# Variations on a minibinder for archease

Our target was protein archease from Ictalurus punctatus.

Target sequence: MNDRELDLTEAQKAIKAKYPAINKKYEYLDHTADVQLHSWGDTLEEAFEQCAMAMFGYMTDTETVEPIDTIEIESEGDDLESLLFHFLDDWLFKFSADAFFVPREVKVLQLDRMRFTIRSIGWGEEFNLAKHPQGTEVKAITYSAMQICDKEKPEIFAIIDI

Starting binder: QRLNVTPAQRRELERHTREYIESLRRLLERNIRNGGDSEEEIAQFLFFFRRITDHFIRRVLHVLGL

Modelled complex:
Amino acid sequence: MNDRELDLTEAQKAIKAKYPAINKKYEYLDHTADVQLHSWGDTLEEAFEQCAMAMFGYMTDTETVEPIDTIEIESEGDDLESLLFHFLDDWLFKFSADAFFVPREVKVLQLDRMRFTIRSIGWGEEFNLAKHPQGTEVKAITYSAMQICDKEKPEIFAIIDI
Amino acid sequence: QRLNVTPAQRRELERHTREYIESLRRLLERNIRNGGDSEEEIAQFLFFFRRITDHFIRRVLHVLGL
Repeated sequence: MNDRELDLTEAQKAIKAKYPAINKKYEYLDHTADVQLHSWGDTLEEAFEQCAMAMFGYMTDTETVEPIDTIEIESEGDDLESLLFHFLDDWLFKFSADAFFVPREVKVLQLDRMRFTIRSIGWGEEFNLAKHPQGTEVKAITYSAMQICDKEKPEIFAIIDI
Repeated sequence: QRLNVTPAQRRELERHTREYIESLRRLLERNIRNGGDSEEEIAQFLFFFRRITDHFIRRVLHVLGL
């Protein structure tokens, strides 16, 4: 479907060969001037994880990211939609302005559907232009057309500004 | 052509300004920590500086309804 292949250096290819391929449960859907993230999983927690990974996968090739550092983030909202918004925005902030961190993998440790809180952890490293290929900038998360389905197939649709 | 900033808008602008200053401080500290003067470090600094600044400008415009 959505094939975002970046031109990679031999060093970047070597990093990808060092680690198992990432099993991606997300895709990018066409939207006017923005991009729509579509993620899924066996659980709602996994759909959240994959939505975060879809966001970072638009900005770089996360298979070039080595899982050598960890960062934990706690996020909260008033409902599931605002929880997702803040979860993605908090991870985006960790990358763009706080620790400059890019994850290879994000895992949800706890998603509390009653209090609308989420604890998550990422394995990755500091983003480095000499190491990680540059994709498209994600400027913001939006509430536009946001859908969170927690039924037979947990899945998420979220539009990001590029 | 005259902007009337409400108390709520002023609090939002102040919050965004403090966040912007903190983000720049973290970026500058990173640059200093890494030696700061190679082409790679200058490119890295400018990469995040532009994103932090564009984000701040966008938040300010949103608060002001522009």

Every structure here was computed, and every verdict on binding came from a predicted interface score rather than a measurement.

## Helix 1 beside target F100 and E126

We began with two binder mutations, L27K and R30K, and the pair was inferior to the start by the score. K27 still lay against target F100 and added a salt bridge to target E126. K30 kept the arginine's contacts with both and gained a hydrogen bond to the target's A99 backbone. Farther off, binder R50 lost its salt bridge to target E137, and binder D54 came close to that like charge. Perhaps those changes outweighed the gains. The start remained the running best.

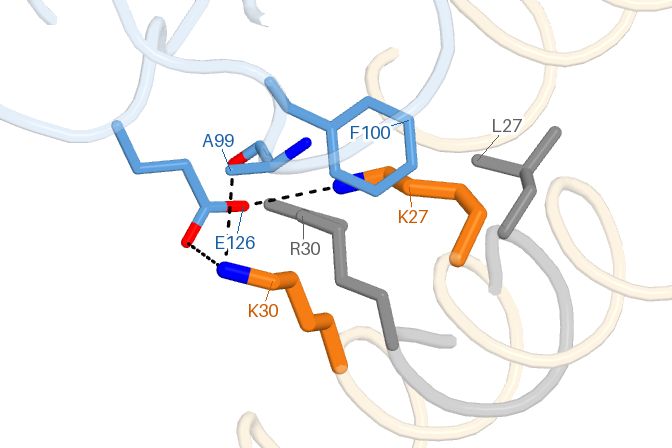
L27K and R30K beside target A99, F100 and E126, with old side chains in gray, new ones in orange and target residues in blue. Each close-up shows one of several predicted models, with close polar atoms joined by dashes; the text counts only contacts that most of the models share.

## Helix 2 along the target's loops

The second round, F47D with R51N, scored about level with the start and was not kept. Binder F47 had nestled among target F95, F127, L129 and Q134; aspartate gave that up and sat near the negative target E137. Binder N51 hydrogen-bonded to E137, which the arginine had leaned against, and to the target's S96 backbone. The binder also shifted its pose, so new contacts may have offset the lost ones.

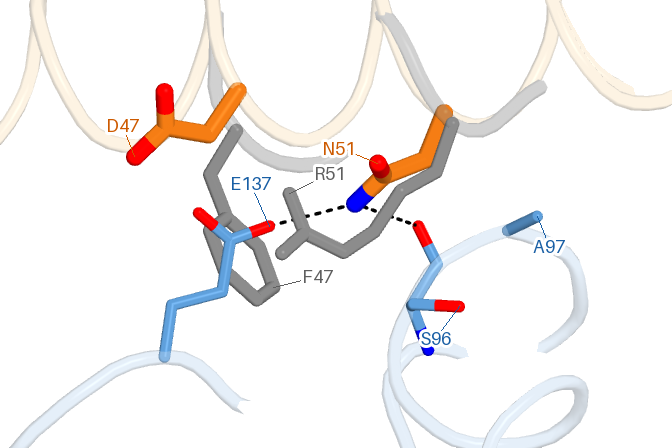
F47D and R51N near target S96, A97 and E137, with the old binder laid onto the new pose.

Next came Q44N with R51A, which was superior by the score and became the running best. Binder Q44 had hydrogen-bonded to the backbone of target F127 and L129. The shorter asparagine kept the L129 bond, made one to target N128 and fitted against both residues. Alanine at 51 largely withdrew from target E137. Meanwhile binder R30 reached the F127 backbone, binder R33 paired with target E126, and binder E40 met target A130. Smaller side chains may have let the helices settle against this loop, though we could not divide the credit.

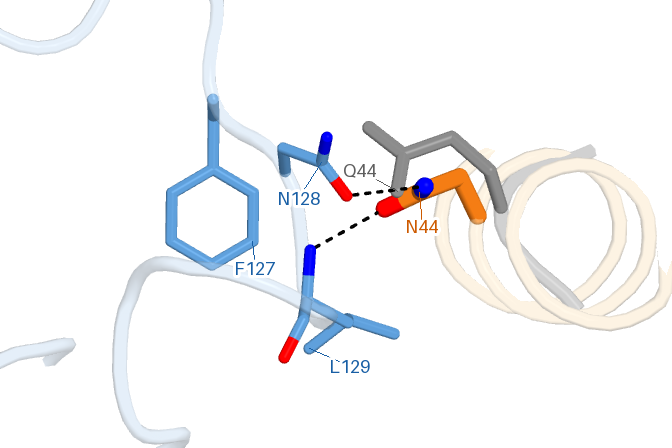
Q44N with target F127, N128 and L129.

## Binder position 30 and the target's E126 loop

Round four tried R30I, which was far inferior by the score. Isoleucine still touched target F100 and E126, but a hydrocarbon could supply neither the salt bridge to E126 nor the hydrogen bond to the target's F127 backbone. Binder N44 also lost its bond to target N128, and binder R50 its bridge to target E137.

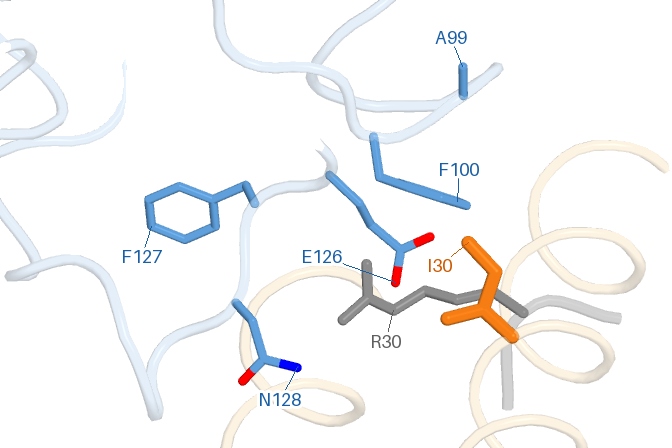
R30I among target A99, F100, E126, F127 and N128.

What about R30M? By the score, it was inferior to the running best. Methionine, longer and more flexible than isoleucine, likewise rested against target F100 and E126 without either of arginine's polar links. Again the bond from binder N44 to target N128 disappeared.

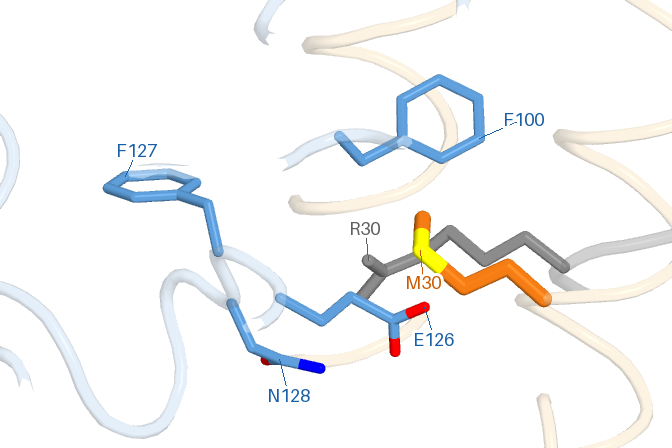
R30M beside target F100, E126, F127 and N128.

Then came R30K on its own, and it too proved inferior by the score. Here was the informative comparison: lysine preserved the packing and the salt bridge to target E126, yet missed the target's F127 backbone. Positive charge alone was apparently insufficient, whereas arginine's broad guanidinium group could serve the carboxylate and the backbone together. R30 stayed.

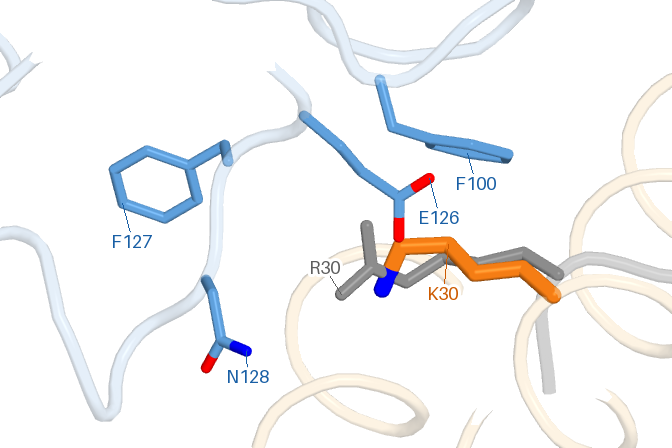
R30K beside target F100, E126, F127 and N128.

## Around target F95, D98 and E137

Round seven combined R26N and F47W, which came out slightly inferior by the score and were dropped. Binder N26 hydrogen-bonded to the backbone of target D98 but lost arginine's salt bridge to that residue. Binder W47 retained phenylalanine's partners and extended to target M59 and E137, while binder R58 lost its bridge to target D161. The wider aromatic contact may not have made up for the missing charge pairs, but neither mutation was tested alone.

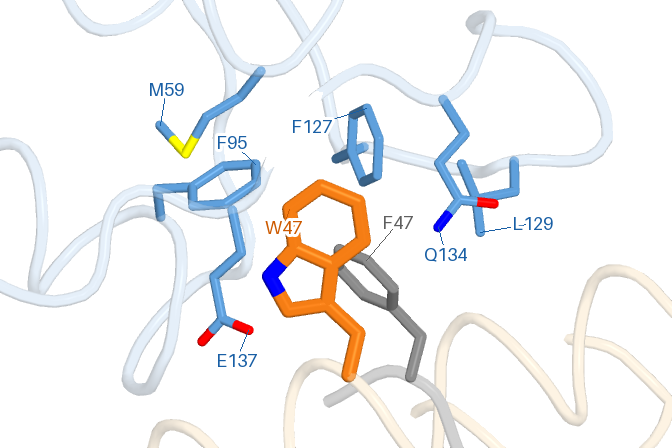
F47W among target M59, F95, F127, L129, Q134 and E137.

The next pair, R26K and I52N, was superior by the score, and both were carried forward. Lysine gave up arginine's hydrogen bond to the target's A97 backbone but held the salt bridge to target D98. Asparagine at 52 touched A97, just as isoleucine had. The gains appeared elsewhere: binder H55 hydrogen-bonded to target D89 and met target L92, and binder D54 came against target K139. That suggested better seating of helix 2, without telling us which mutation was responsible.

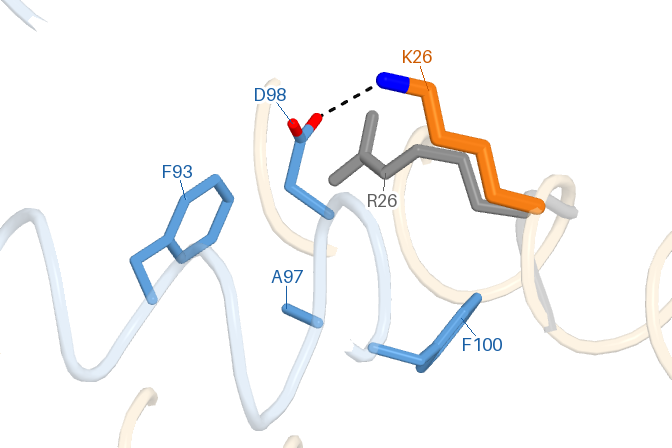
R26K with target F93, A97, D98 and F100.

With R50K, the score was essentially unchanged, and we stayed with arginine. Either side chain formed a salt bridge to target E137 while sitting near the positive target K139. Unlike position 30, this site seemed content with either basic residue.

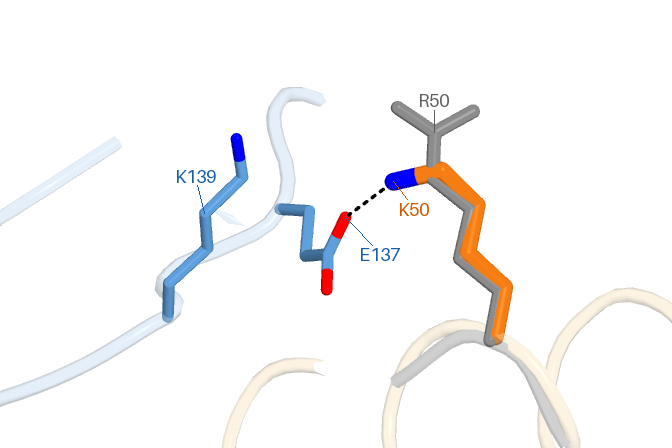
R50K near target E137 and K139.

## Beside target A97 and N128

Round ten brought S23G, slightly superior by the score and so the new running best. Serine had rested against target A97; glycine only grazed it and target F100. Binder A51 gained contact with target S96, while binder H55 lost a hydrogen bond to it. Glycine usually costs a helix some stability, but removing the side chain may have eased a close approach here.

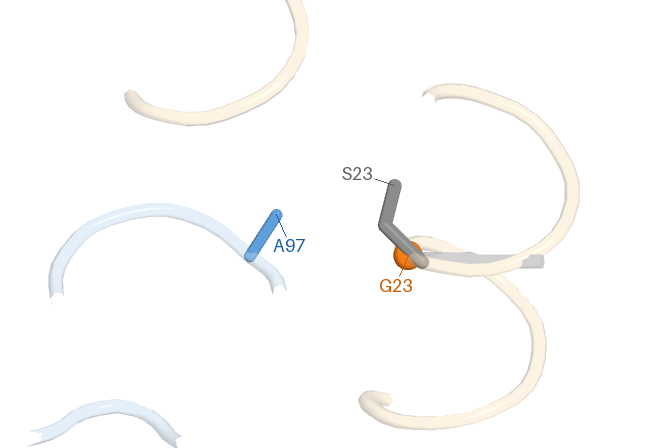
S23G next to target A97.

E41Q followed, roughly tied by the score, and was left behind. Neither glutamate nor glutamine held a lasting contact with the target, which probably explained the indifference. Binder H55 regained its bond to target S96, with no evident benefit.

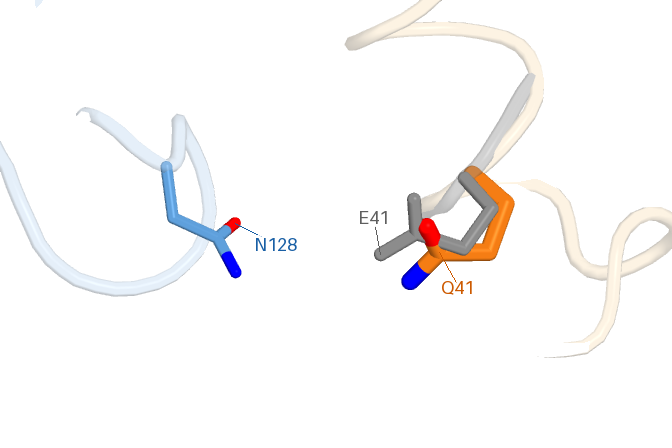
E41Q with target N128.

## Target F93 and the face around E137

In round twelve the mutation was E19I, and the result was far inferior by the score. Both side chains lay against target F93, where you might have expected a hydrophobic residue to suit the ring. That local contact did not explain the drop. Elsewhere, binder H55 lost target D89 and L92, and binder A51 lost target S96, so the mutation may have disturbed the seating of helix 2. E19 remained.

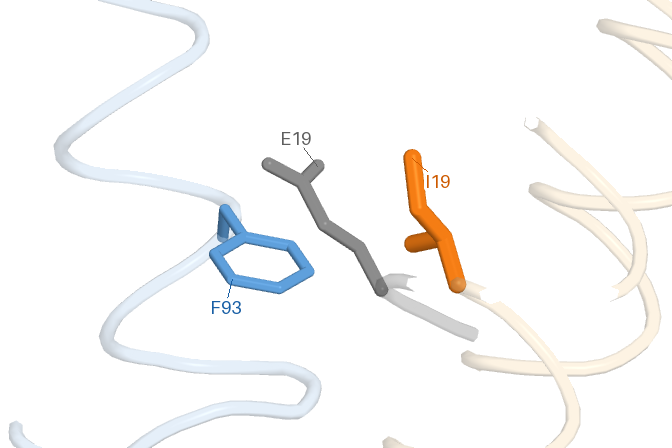
E19I beside target F93.

A43R together with D54W was inferior by the score, so neither was retained. Binder position 43 only brushed target L129, before and after. Tryptophan at 54 removed a like-charge encounter with target E137, but also lost the packing there, keeping only target K139. Relieving an apparent repulsion did not ensure a gain, although either bulky replacement could have caused the loss.

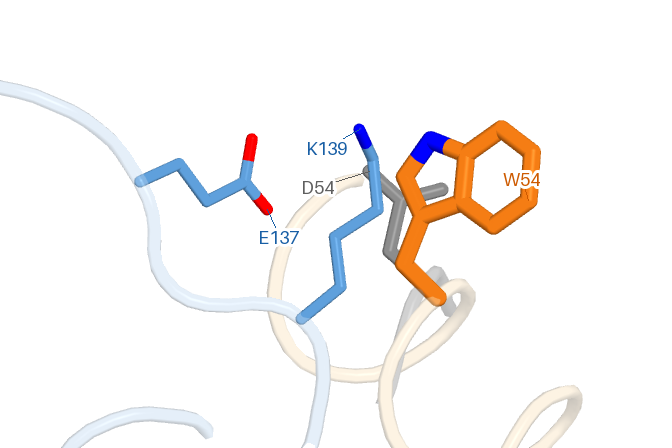
D54W with target E137 and K139.

E19Q with A51V scored on a par with the running best, which stayed in place. Glutamine maintained the contact with target F93. Valine extended alanine's contact with target S96 to target F95 and E137. Set beside E19I, this hinted that position 19 favored a polar side chain shaped like glutamate, charged or not, though the two mutations might have offset each other.

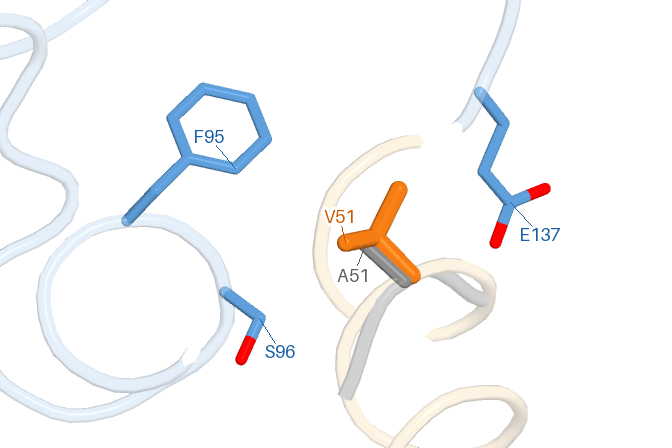
A51V among target F95, S96 and E137.

## The whole interface

The overall best design carried S23G, R26K, Q44N, R51A and I52N. It was far superior to the start by the score, and its interface was predicted with confidence.

Final binder: QRLNVTPAQRRELERHTREYIEGLRKLLERNIRNGGDSEEEIANFLFFFRANTDHFIRRVLHVLGL

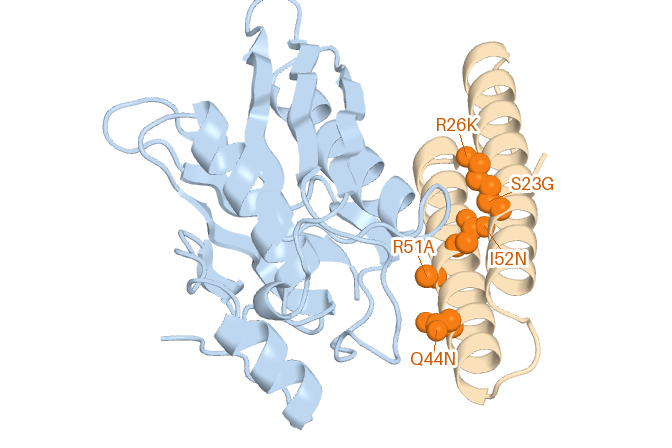
The whole final complex, with the target in pale blue, the binder in pale orange and side chains that differ from the start as orange spheres.

So what did the predictions favor against this target? On binder helix 1, the clearest preference was arginine at 30, engaging target F100, E126 and the F127 backbone. Around it, binder K26 and R33 paired with target D98 and E126, respectively, and binder L27 lay against F100. Position 19 did best with a polar side chain, and glycine had a slight edge at 23.

On helix 2, binder F47 and F48 supplied aromatic contacts with target F95 and F127, although F48 was never varied and one shifted pose managed without F47. The favored combinations included asparagine at 44 and 52 and a small residue at 51, while either arginine or lysine served at 50. Farther along, binder H55 and R59 engaged target D89 and F93, and binder R58 paired with target D161; those positions went untested.

The predictions argued most clearly against replacing binder R30, even with lysine, and against isoleucine at 19. More tentatively, they discouraged adding bulk at 43 and 54 together, or giving up the charge at 26 while enlarging 47.